# Fitting a minibinder to the helices and tail of a DUF2384 protein

The site on this DUF2384 domain-containing protein from Xanthomonadaceae posed a mixed chemical problem. Charged side chains bordered a nonpolar helical face, and beside it lay a tail offering proline, tryptophan and backbone polar groups. A 90-residue minibinder had to cover the greasy surfaces without leaving polar groups stranded.

Target sequence: MSDRDDWDRFVAAIATEWVDNPTTRKILQLTSDKDLAMAIWACLRSQSLEWMQRAVPVLDGARPIDMLSSESAKDKLRWVLISNPWW

Starting binder sequence: MELIISEKSRRLLMEYFGNDERKVDFFIRVLNKYVELGEEIGSIEEARSDISSFFSARYRGIAEYLPEDERRKLKEALDIVKDEILSQLQ

In silico complex, binder last:
Amino acid sequence: MSDRDDWDRFVAAIATEWVDNPTTRKILQLTSDKDLAMAIWACLRSQSLEWMQRAVPVLDGARPIDMLSSESAKDKLRWVLISNPWW
Amino acid sequence: MELIISEKSRRLLMEYFGNDERKVDFFIRVLNKYVELGEEIGSIEEARSDISSFFSARYRGIAEYLPEDERRKLKEALDIVKDEILSQLQ
């Protein structure tokens, strides 16, 4: 990754929205990736956990929770979060 | 500071987000977060750069699914909103 990256700047911008509650704890547990967890929470809020289990069209029908197994799969998830209005 | 979003720009965003007010509110919230981040580090230029990149990512993420004339309309709409935002950051 470069010294500056659209993802890293996005995460830096929304990091202050992160809060400790039962939902965010579960997002963090499922992702094992704080930056990704923060982005999911910022975008989806109370719908985060449902969205993670939904078949999402812009992911070619994959569920976000099934895209956590590799950095390549997570990169597609990161891109969808910052670039698309179709969550 | 808090960005002022005109009624025209809000309508353009509503069209872009399929009339989903929550997504429009999120988009505006993120823009304000970039401004806050720039203020924290004392750099309006970083805020302008981050906002420009955010608009660019949003355009690129959807443009590949659109025919060319619709891409042009989308770009024009997003540029109107972006220019309004950046005019407040001088």
């Amino acid at each position: 990754m470069s010294d500056r990256d659209d993802w890293d700047r996005f995460v830096a911008a929304i990091a202050t929205e992160w809060v400790d509650n039962p939902t965010t704890r579960k997002i963090l547990q499922l992702t094992s990736d704080k930056d990704l967890a923060m982005a999911i929470w910022a975008c989806l809020r109370s719908q985060s956990l449902e969205w993670m289990q939904r078949a999402v069209p812009v992911l070619d029908g994959a569920r976000p929770i099934d895209m956590l197994s590799s950095e390549s799969a997570k990169d597609k998830l990161r891109w969808v979060l910052i670039s698309n209005p179709w969550w | 500071m808090e960005l002022i979003i005109s009624e025209k720009s809000r309508r353009l965003l509503m069209e872009y987000f399929g009339n989903d007010e929550r997504k429009v509110d999120f988009f505006i919230r993120v823009l304000n977060k970039y401004v806050e981040l720039g203020e924290e580090i004392g750099s309006i230029e970083e805020a302008r750069s981050d906002i420009s990149s955010f608009f660019s990512a949003r355009y690129r993420g959807i443009a590949e699914y659109l025919p060319e004339d619709e891409r042009r309309k989308l770009k024009e709409a997003l540029d109107i909103v972006k220019d309004e935002i950046l005019s407040q950051l001088q």

All structures and changes in binding described here were predicted, and none was measured. Every mutation was in the binder, and each design was compared with the parent sequence, meaning the best one up to that point.

## The target's helical face and Pro85

The first design, p.Leu37Gln, replaced a helix 2 leucine that lay against target Ala12. Checked in silico, it looked like a downgrade. Gln37 reached target Ala12 and Ala13, but a polar amide was probably a poor partner for their methyl groups.

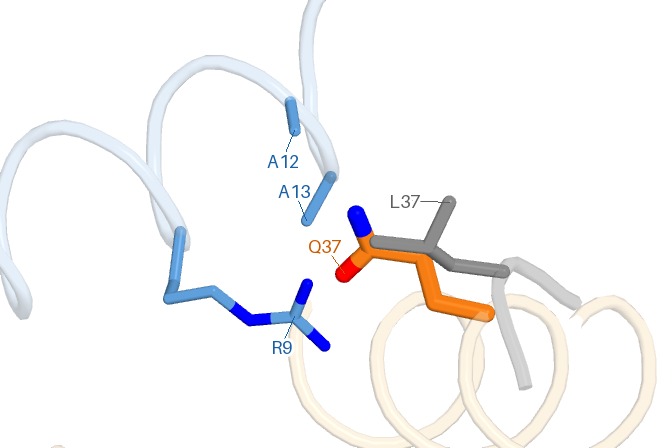
Close-up of p.Leu37Gln with target Arg9, Ala12 and Ala13, showing the old side chain in gray, the new one in orange and the target in blue. The close-ups each come from a single predicted structure, whose polar contacts are dashed; the description keeps to bonds found in a majority of the models.

In helix 1, p.Phe17Val shrank a residue resting on target Pro85. This binder outperformed the parent in the prediction and became the new parent. Valine kept the proline contact, while a hydrogen bond from binder Gly61's backbone to target Asn84 replaced one from binder Arg58. The smaller side chain may have let the tail settle closer.

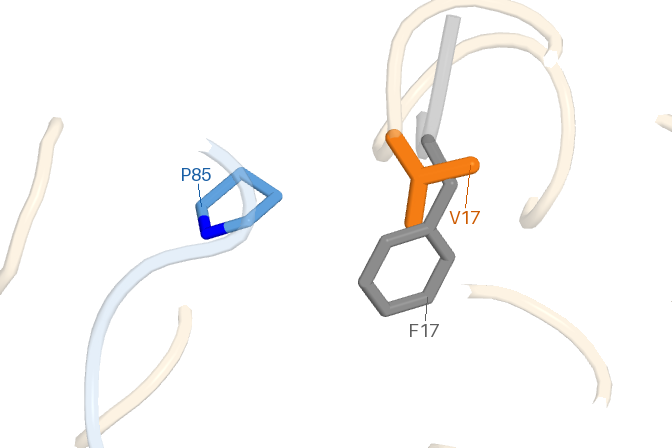
Close-up of p.Phe17Val with target Pro85.

Next came p.Phe26Tyr/p.Lys33Met. Phe26 had nestled among target Phe10, Ala42, Cys43 and Trp87, while Lys33 touched target Ala13 and Glu17 and hydrogen-bonded to Thr16. The pair was predicted to make a far looser binder. Met33 traded the hydrogen bond for contact with target Ile14, and Tyr26 lost target Phe10 and Ala42. A hydroxyl may have suited that nonpolar pocket badly, though neither mutation was tested alone.

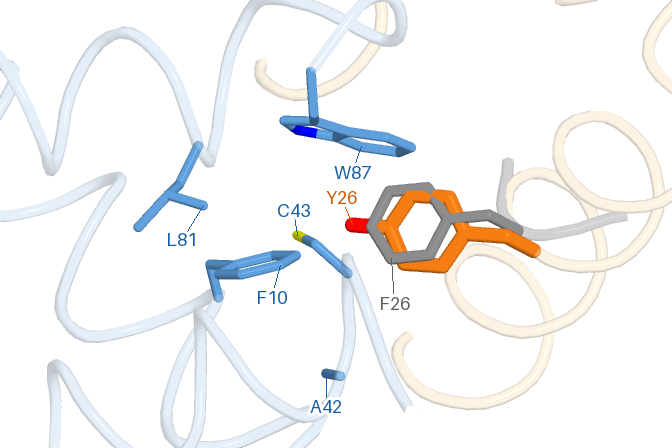
Close-up of p.Phe26Tyr with target Phe10, Ala42, Cys43 and Trp87.

## Polar contacts around the target's tail and rim

In p.Arg29Ala/p.Ser49Asn/p.Arg58Phe, Arg29 had formed a salt bridge with target Glu17, Ser49 had grazed target Met1, and Arg58 had hydrogen-bonded to target Ile82's backbone. There was reason to expect weaker binding. Ala29 and Asn49 made no steady contact, and Phe58 leaned on target Pro85. Lost polar contacts may have contributed, but the blame could not be divided.

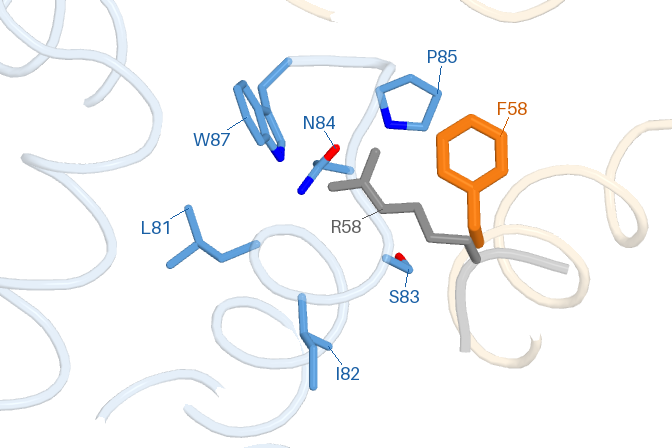
Close-up of p.Arg58Phe with target Ile82, Ser83, Asn84 and Pro85.

The p.Lys23Asn design shortened a lysine that lay against target Pro85 and hydrogen-bonded to its backbone. Its computed effect was to reduce binding. Asparagine kept both interactions, yet binder Tyr16 and Val17 lost the proline, suggesting that the shorter link disturbed the neighboring packing.

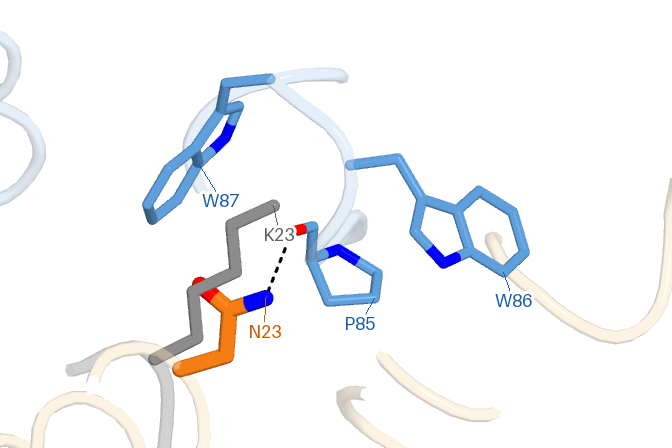
Close-up of p.Lys23Asn with target Pro85, Trp86 and Trp87.

Before p.Arg22Ser/p.Val30Met/p.Ile62Asp, Arg22 hydrogen-bonded to target Gln47, Val30 touched target Phe10, and Ile62 covered target Pro85 and Trp86. The variant showed far poorer predicted binding. Ser22 lost contact, Met30 added target Ile14, and Asp62 exchanged its packing for a hydrogen bond to target Trp86. Placing a charge against those rings was a plausible, unisolated cause.

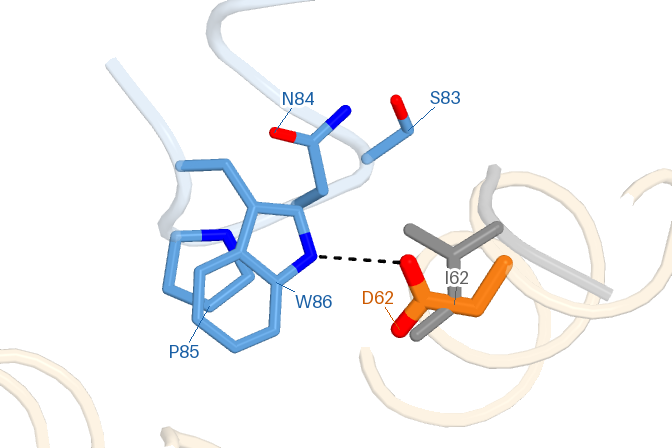
Close-up of p.Ile62Asp with target Asn84, Pro85 and Trp86.

In helix 3, p.Glu46Tyr replaced a glutamate paired with target Arg9. The computational check suggested a downgrade. Tyrosine lay against the arginine, but apparently could not make up for the salt bridge, even with new hydrogen bonds from binder Arg58 to the target's backbone.

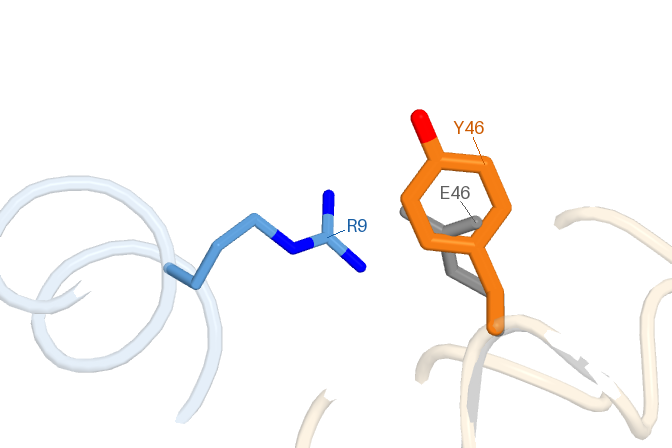
Close-up of p.Glu46Tyr with target Arg9.

## The binder's second and third helices

The p.Tyr34Phe/p.Gly61Leu design altered a tyrosine resting on target Arg9, Phe10 and Ala13, and the glycine whose backbone bonded to target Asn84. It was predicted to underperform the parent by a wide margin. No reliable bound arrangement emerged, so its contacts could not be read. Leucine may have crowded a close approach that glycine allowed.

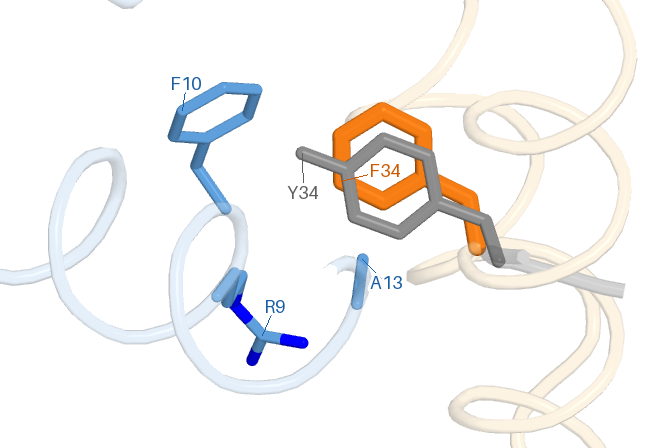
Close-up of p.Tyr34Phe with target Arg9, Phe10 and Ala13.

With p.Lys33Gln/p.Ala57Ile, the residues replaced were the lysine beside target Ala13, Thr16 and Glu17, and an alanine touching target Trp79. The pair likely made a tighter binder, according to the model, and became the parent. Gln33 retained only target Ala13, whereas Ile57 spread across target Asp6, Trp79, Ile82 and Ser83. Filling that space offered a plausible explanation, although isoleucine was never tested alone.

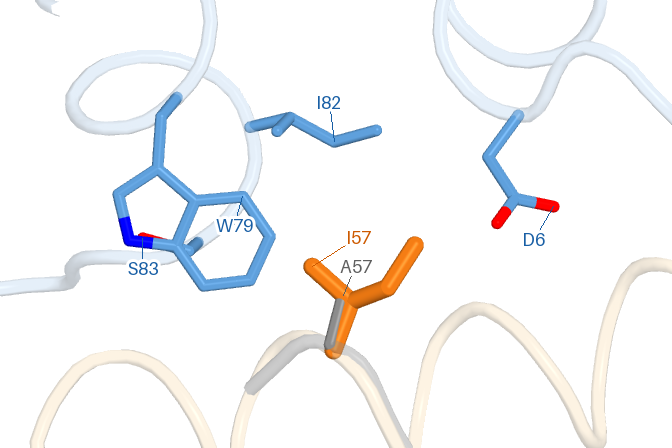
Close-up of p.Ala57Ile with target Asp6, Trp79, Ile82 and Ser83.

The p.Arg29Asp mutation reversed a charge that paired with target Glu17 but also sat near target Arg45. Binding was expected to be neither stronger nor weaker, and the parent stayed. Asp29 now faced a like charge in target Glu17. Either sign met an unfriendly neighbor here, which may explain the indifference.

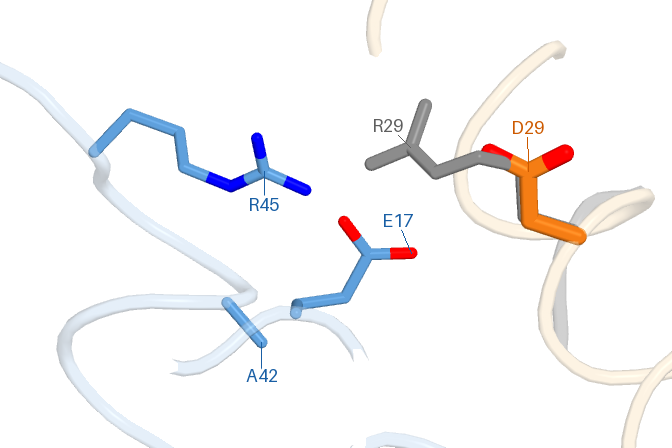
Close-up of p.Arg29Asp with target Glu17, Ala42 and Arg45.

## Along the target's Ile82 to Trp87 stretch

In p.Tyr16Leu/p.Arg58Ser/p.Tyr65Trp, the old residues respectively touched target Pro85, bonded to target Ile82's backbone and rested on target Trp86. The modelled effect was reduced binding. Leu16 only brushed the proline, Ser58 hydrogen-bonded to target Asn84, and Trp65 moved to target Val58. Together they appeared to leave the tail less well covered.

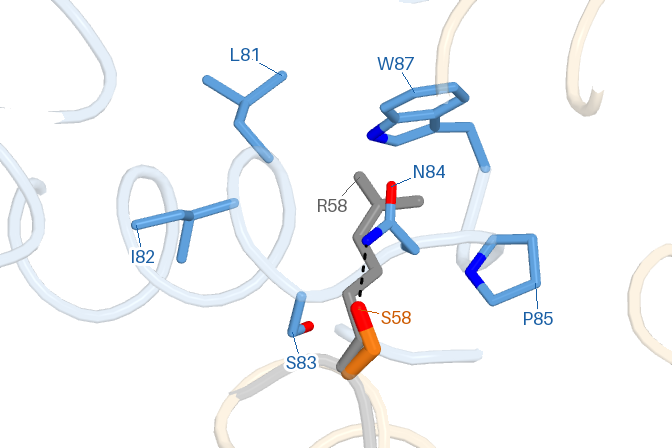
Close-up of p.Arg58Ser with target Ile82, Ser83, Asn84 and Pro85.

Then came p.Val24Ala/p.Tyr34Phe/p.Arg58His. Val24 had no steady target contact, Tyr34 lay on target Arg9, Phe10 and Ala13, and Arg58 bonded to target Ile82's backbone. The variant showed better predicted binding and became the parent.

Ala24 stayed clear of the target, Phe34 kept target Arg9 and Ala13, and His58 settled against target Ser83 and Asn84. Binder Tyr16 gained target Trp86, and binder Glu64 hydrogen-bonded to target Trp79. The tail may have fitted better, though no single mutation could be credited. That Phe34 was tolerated here cast suspicion on Leu61 in the earlier pairing.

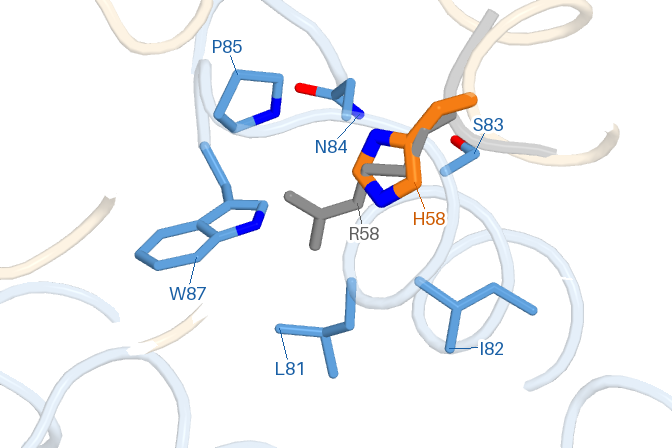
Close-up of p.Arg58His with target Ile82, Ser83, Asn84 and Pro85.

The p.Arg10Tyr/p.Gln33Ala/p.His58Gln design changed an arginine without steady target contact, the glutamine on target Ala13, and the histidine on target Ser83 and Asn84. In silico, it looked like a severe downgrade. Tyr10 stayed off the target, Ala33 kept its contact, and Gln58 bonded to target Ile82's backbone. The new contacts of binder Tyr16 and Glu64 vanished, hinting that they depended on the histidine.

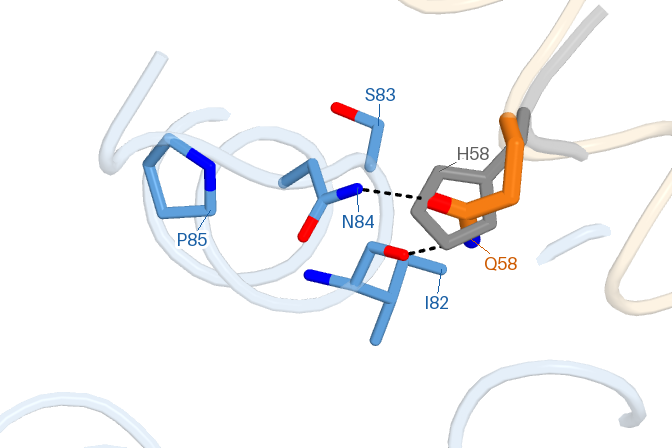
Close-up of p.His58Gln with target Ile82, Ser83, Asn84 and Pro85.

Before p.Tyr16Phe/p.Arg22Lys/p.Ser53Ala, Tyr16 covered target Pro85 and Trp86, Arg22 bonded to target Cys43's backbone, and Ser53 skimmed target Met1 and Asp6. This binder underperformed the parent in the calculation. Phe16 kept only the proline, Lys22 lost contact, and Ala53 remained marginal. Binder Leu66 also left target Trp86, so losses at the tail may have outweighed packing gained on the helical face.

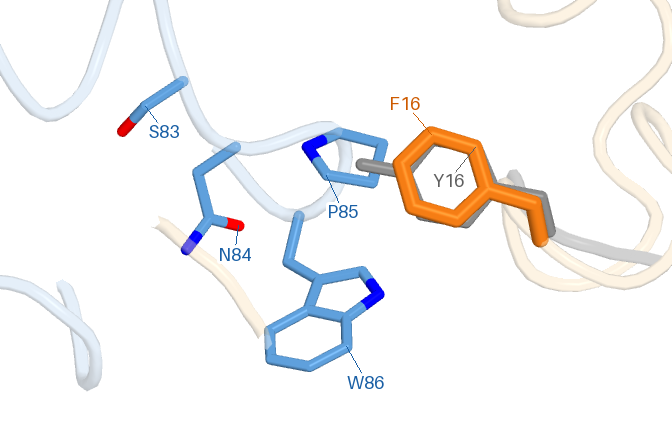
Close-up of p.Tyr16Phe with target Asn84, Pro85 and Trp86.

## Around target Arg9 and Phe10

In p.Arg22Phe/p.Phe34Asp/p.Phe54Tyr, Arg22 had bonded to target Cys43's backbone, Phe34 had covered target Arg9 and Ala13, and Phe54 had touched target Phe10. The combination was predicted to make a much looser binder. The model found no trustworthy way to dock it. An aspartate on a largely nonpolar face was one possible cause, and the lost hydrogen bond another.

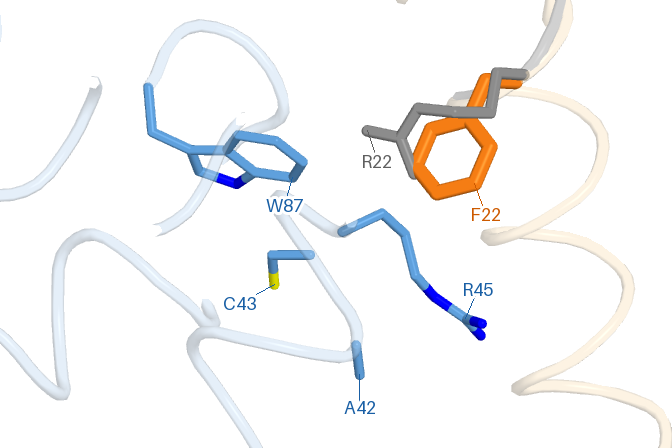
Close-up of p.Arg22Phe, laid onto the parent's pose, with target Ala42, Cys43, Arg45 and Trp87.

The p.Asp50Glu mutation lengthened an acid paired with target Arg9. There was reason to expect about the same binding, so the parent was retained. Glutamate kept the salt bridge and added some packing, suggesting that its exact length mattered little.

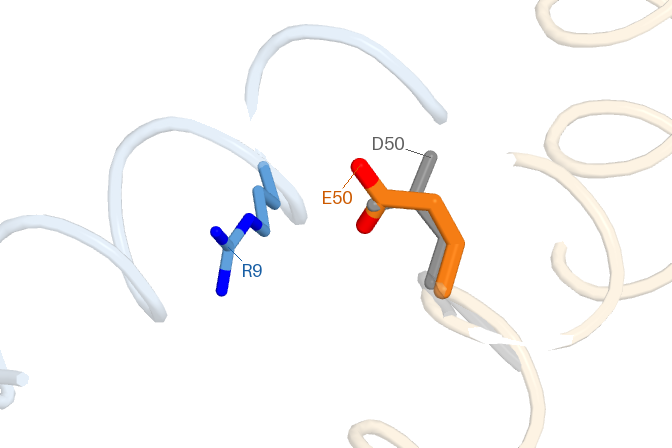
Close-up of p.Asp50Glu with target Arg9.

On its own, p.Phe54Tyr added a hydroxyl to the ring touching target Phe10. It did essentially nothing to predicted binding and was not kept. The ring contact survived, which pointed to positions 22 or 34 as the trouble in the earlier triple mutant.

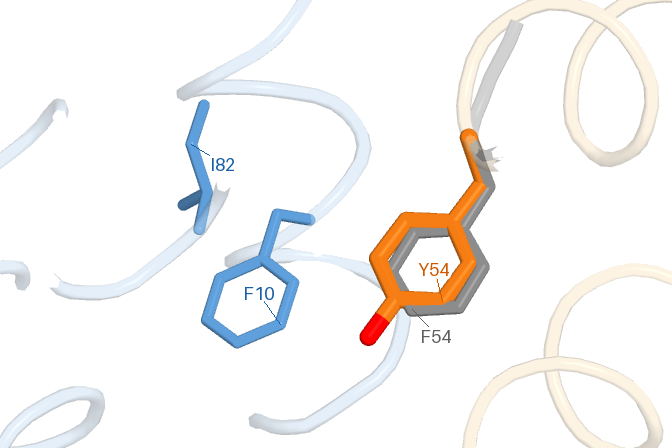
Close-up of p.Phe54Tyr with target Phe10 and Ile82.

The p.Phe34Leu/p.Leu37Met design exchanged the residues on target Arg9 and Ala13, and on target Ala12, respectively. It showed unchanged computed binding, leaving the parent in place. Leu34 kept only target Ala13, while Met37 covered both alanines. This patch seemed to accept nonpolar side chains of several shapes.

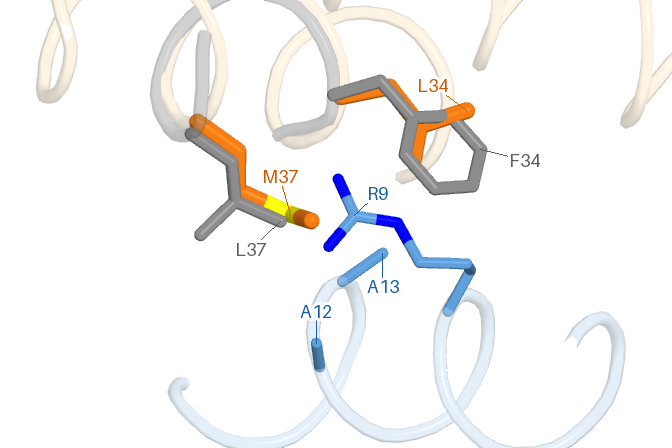
Close-up of p.Phe34Leu/p.Leu37Met with target Arg9, Ala12 and Ala13.

The p.Val30Ile mutation enlarged a valine that just reached target Phe10, Ala13 and Ile14. Checked in silico, it looked like a wash and was not adopted. Ile30 made fuller contact with target Phe10 and Ile14, but binder Phe26 lost Phe10, so one contact may simply have displaced another.

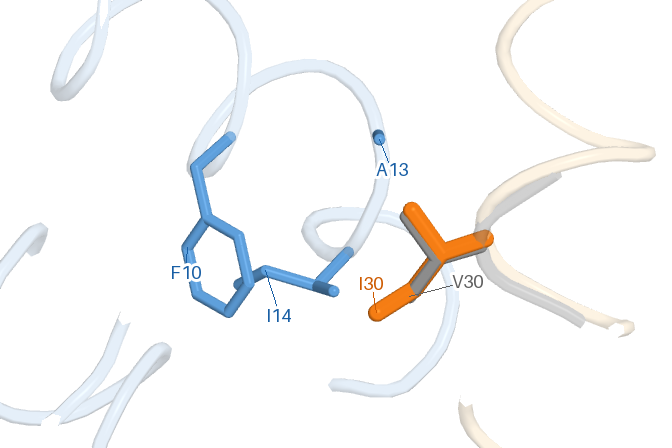
Close-up of p.Val30Ile with target Phe10, Ala13 and Ile14.

## The whole interface

The best design carried p.Phe17Val/p.Val24Ala/p.Lys33Gln/p.Tyr34Phe/p.Ala57Ile/p.Arg58His. It was predicted to bind far better than the starting binder, with a confidently modelled interface.

Final binder sequence: MELIISEKSRRLLMEYVGNDERKADFFIRVLNQFVELGEEIGSIEEARSDISSFFSIHYRGIAEYLPEDERRKLKEALDIVKDEILSQLQ

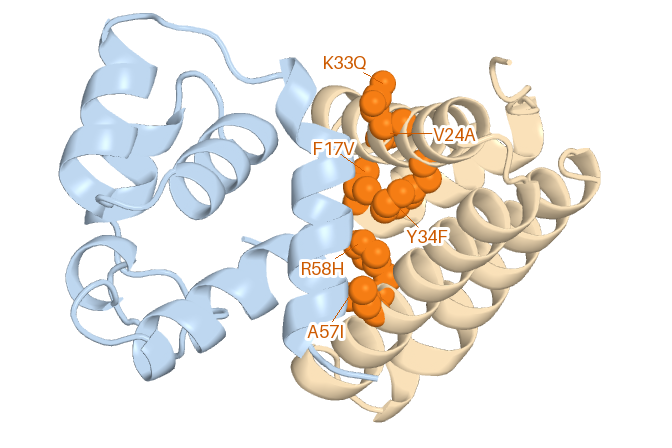
The final complex, with the target in pale blue, the binder in pale orange and the side chains that differ from the start as orange spheres.

The predictions favored nonpolar cover for the target's helical face, with binder Phe26 in the pocket around target Phe10, an aromatic ring at binder position 54, and hydrophobic residues at 34 and 37. They favored acids at binder positions 46 and 50 for target Arg9, while the charge at 29 mattered little.

Around target Trp79 to Trp87, they favored binder Tyr16, a compact Val17, a long Lys23, a space-filling Ile57 and His58, with Gly61 and Ile62 left intact. Of these, only positions 17 and 23 were tested singly.

The predictions argued against an amide at binder position 37, a shortened Lys23 and loss of the acid at 46. More tentatively, because these mutations came in groups, they argued against a hydroxyl at 26, bulk at 61, acids at 34 or 62, and giving up Arg22.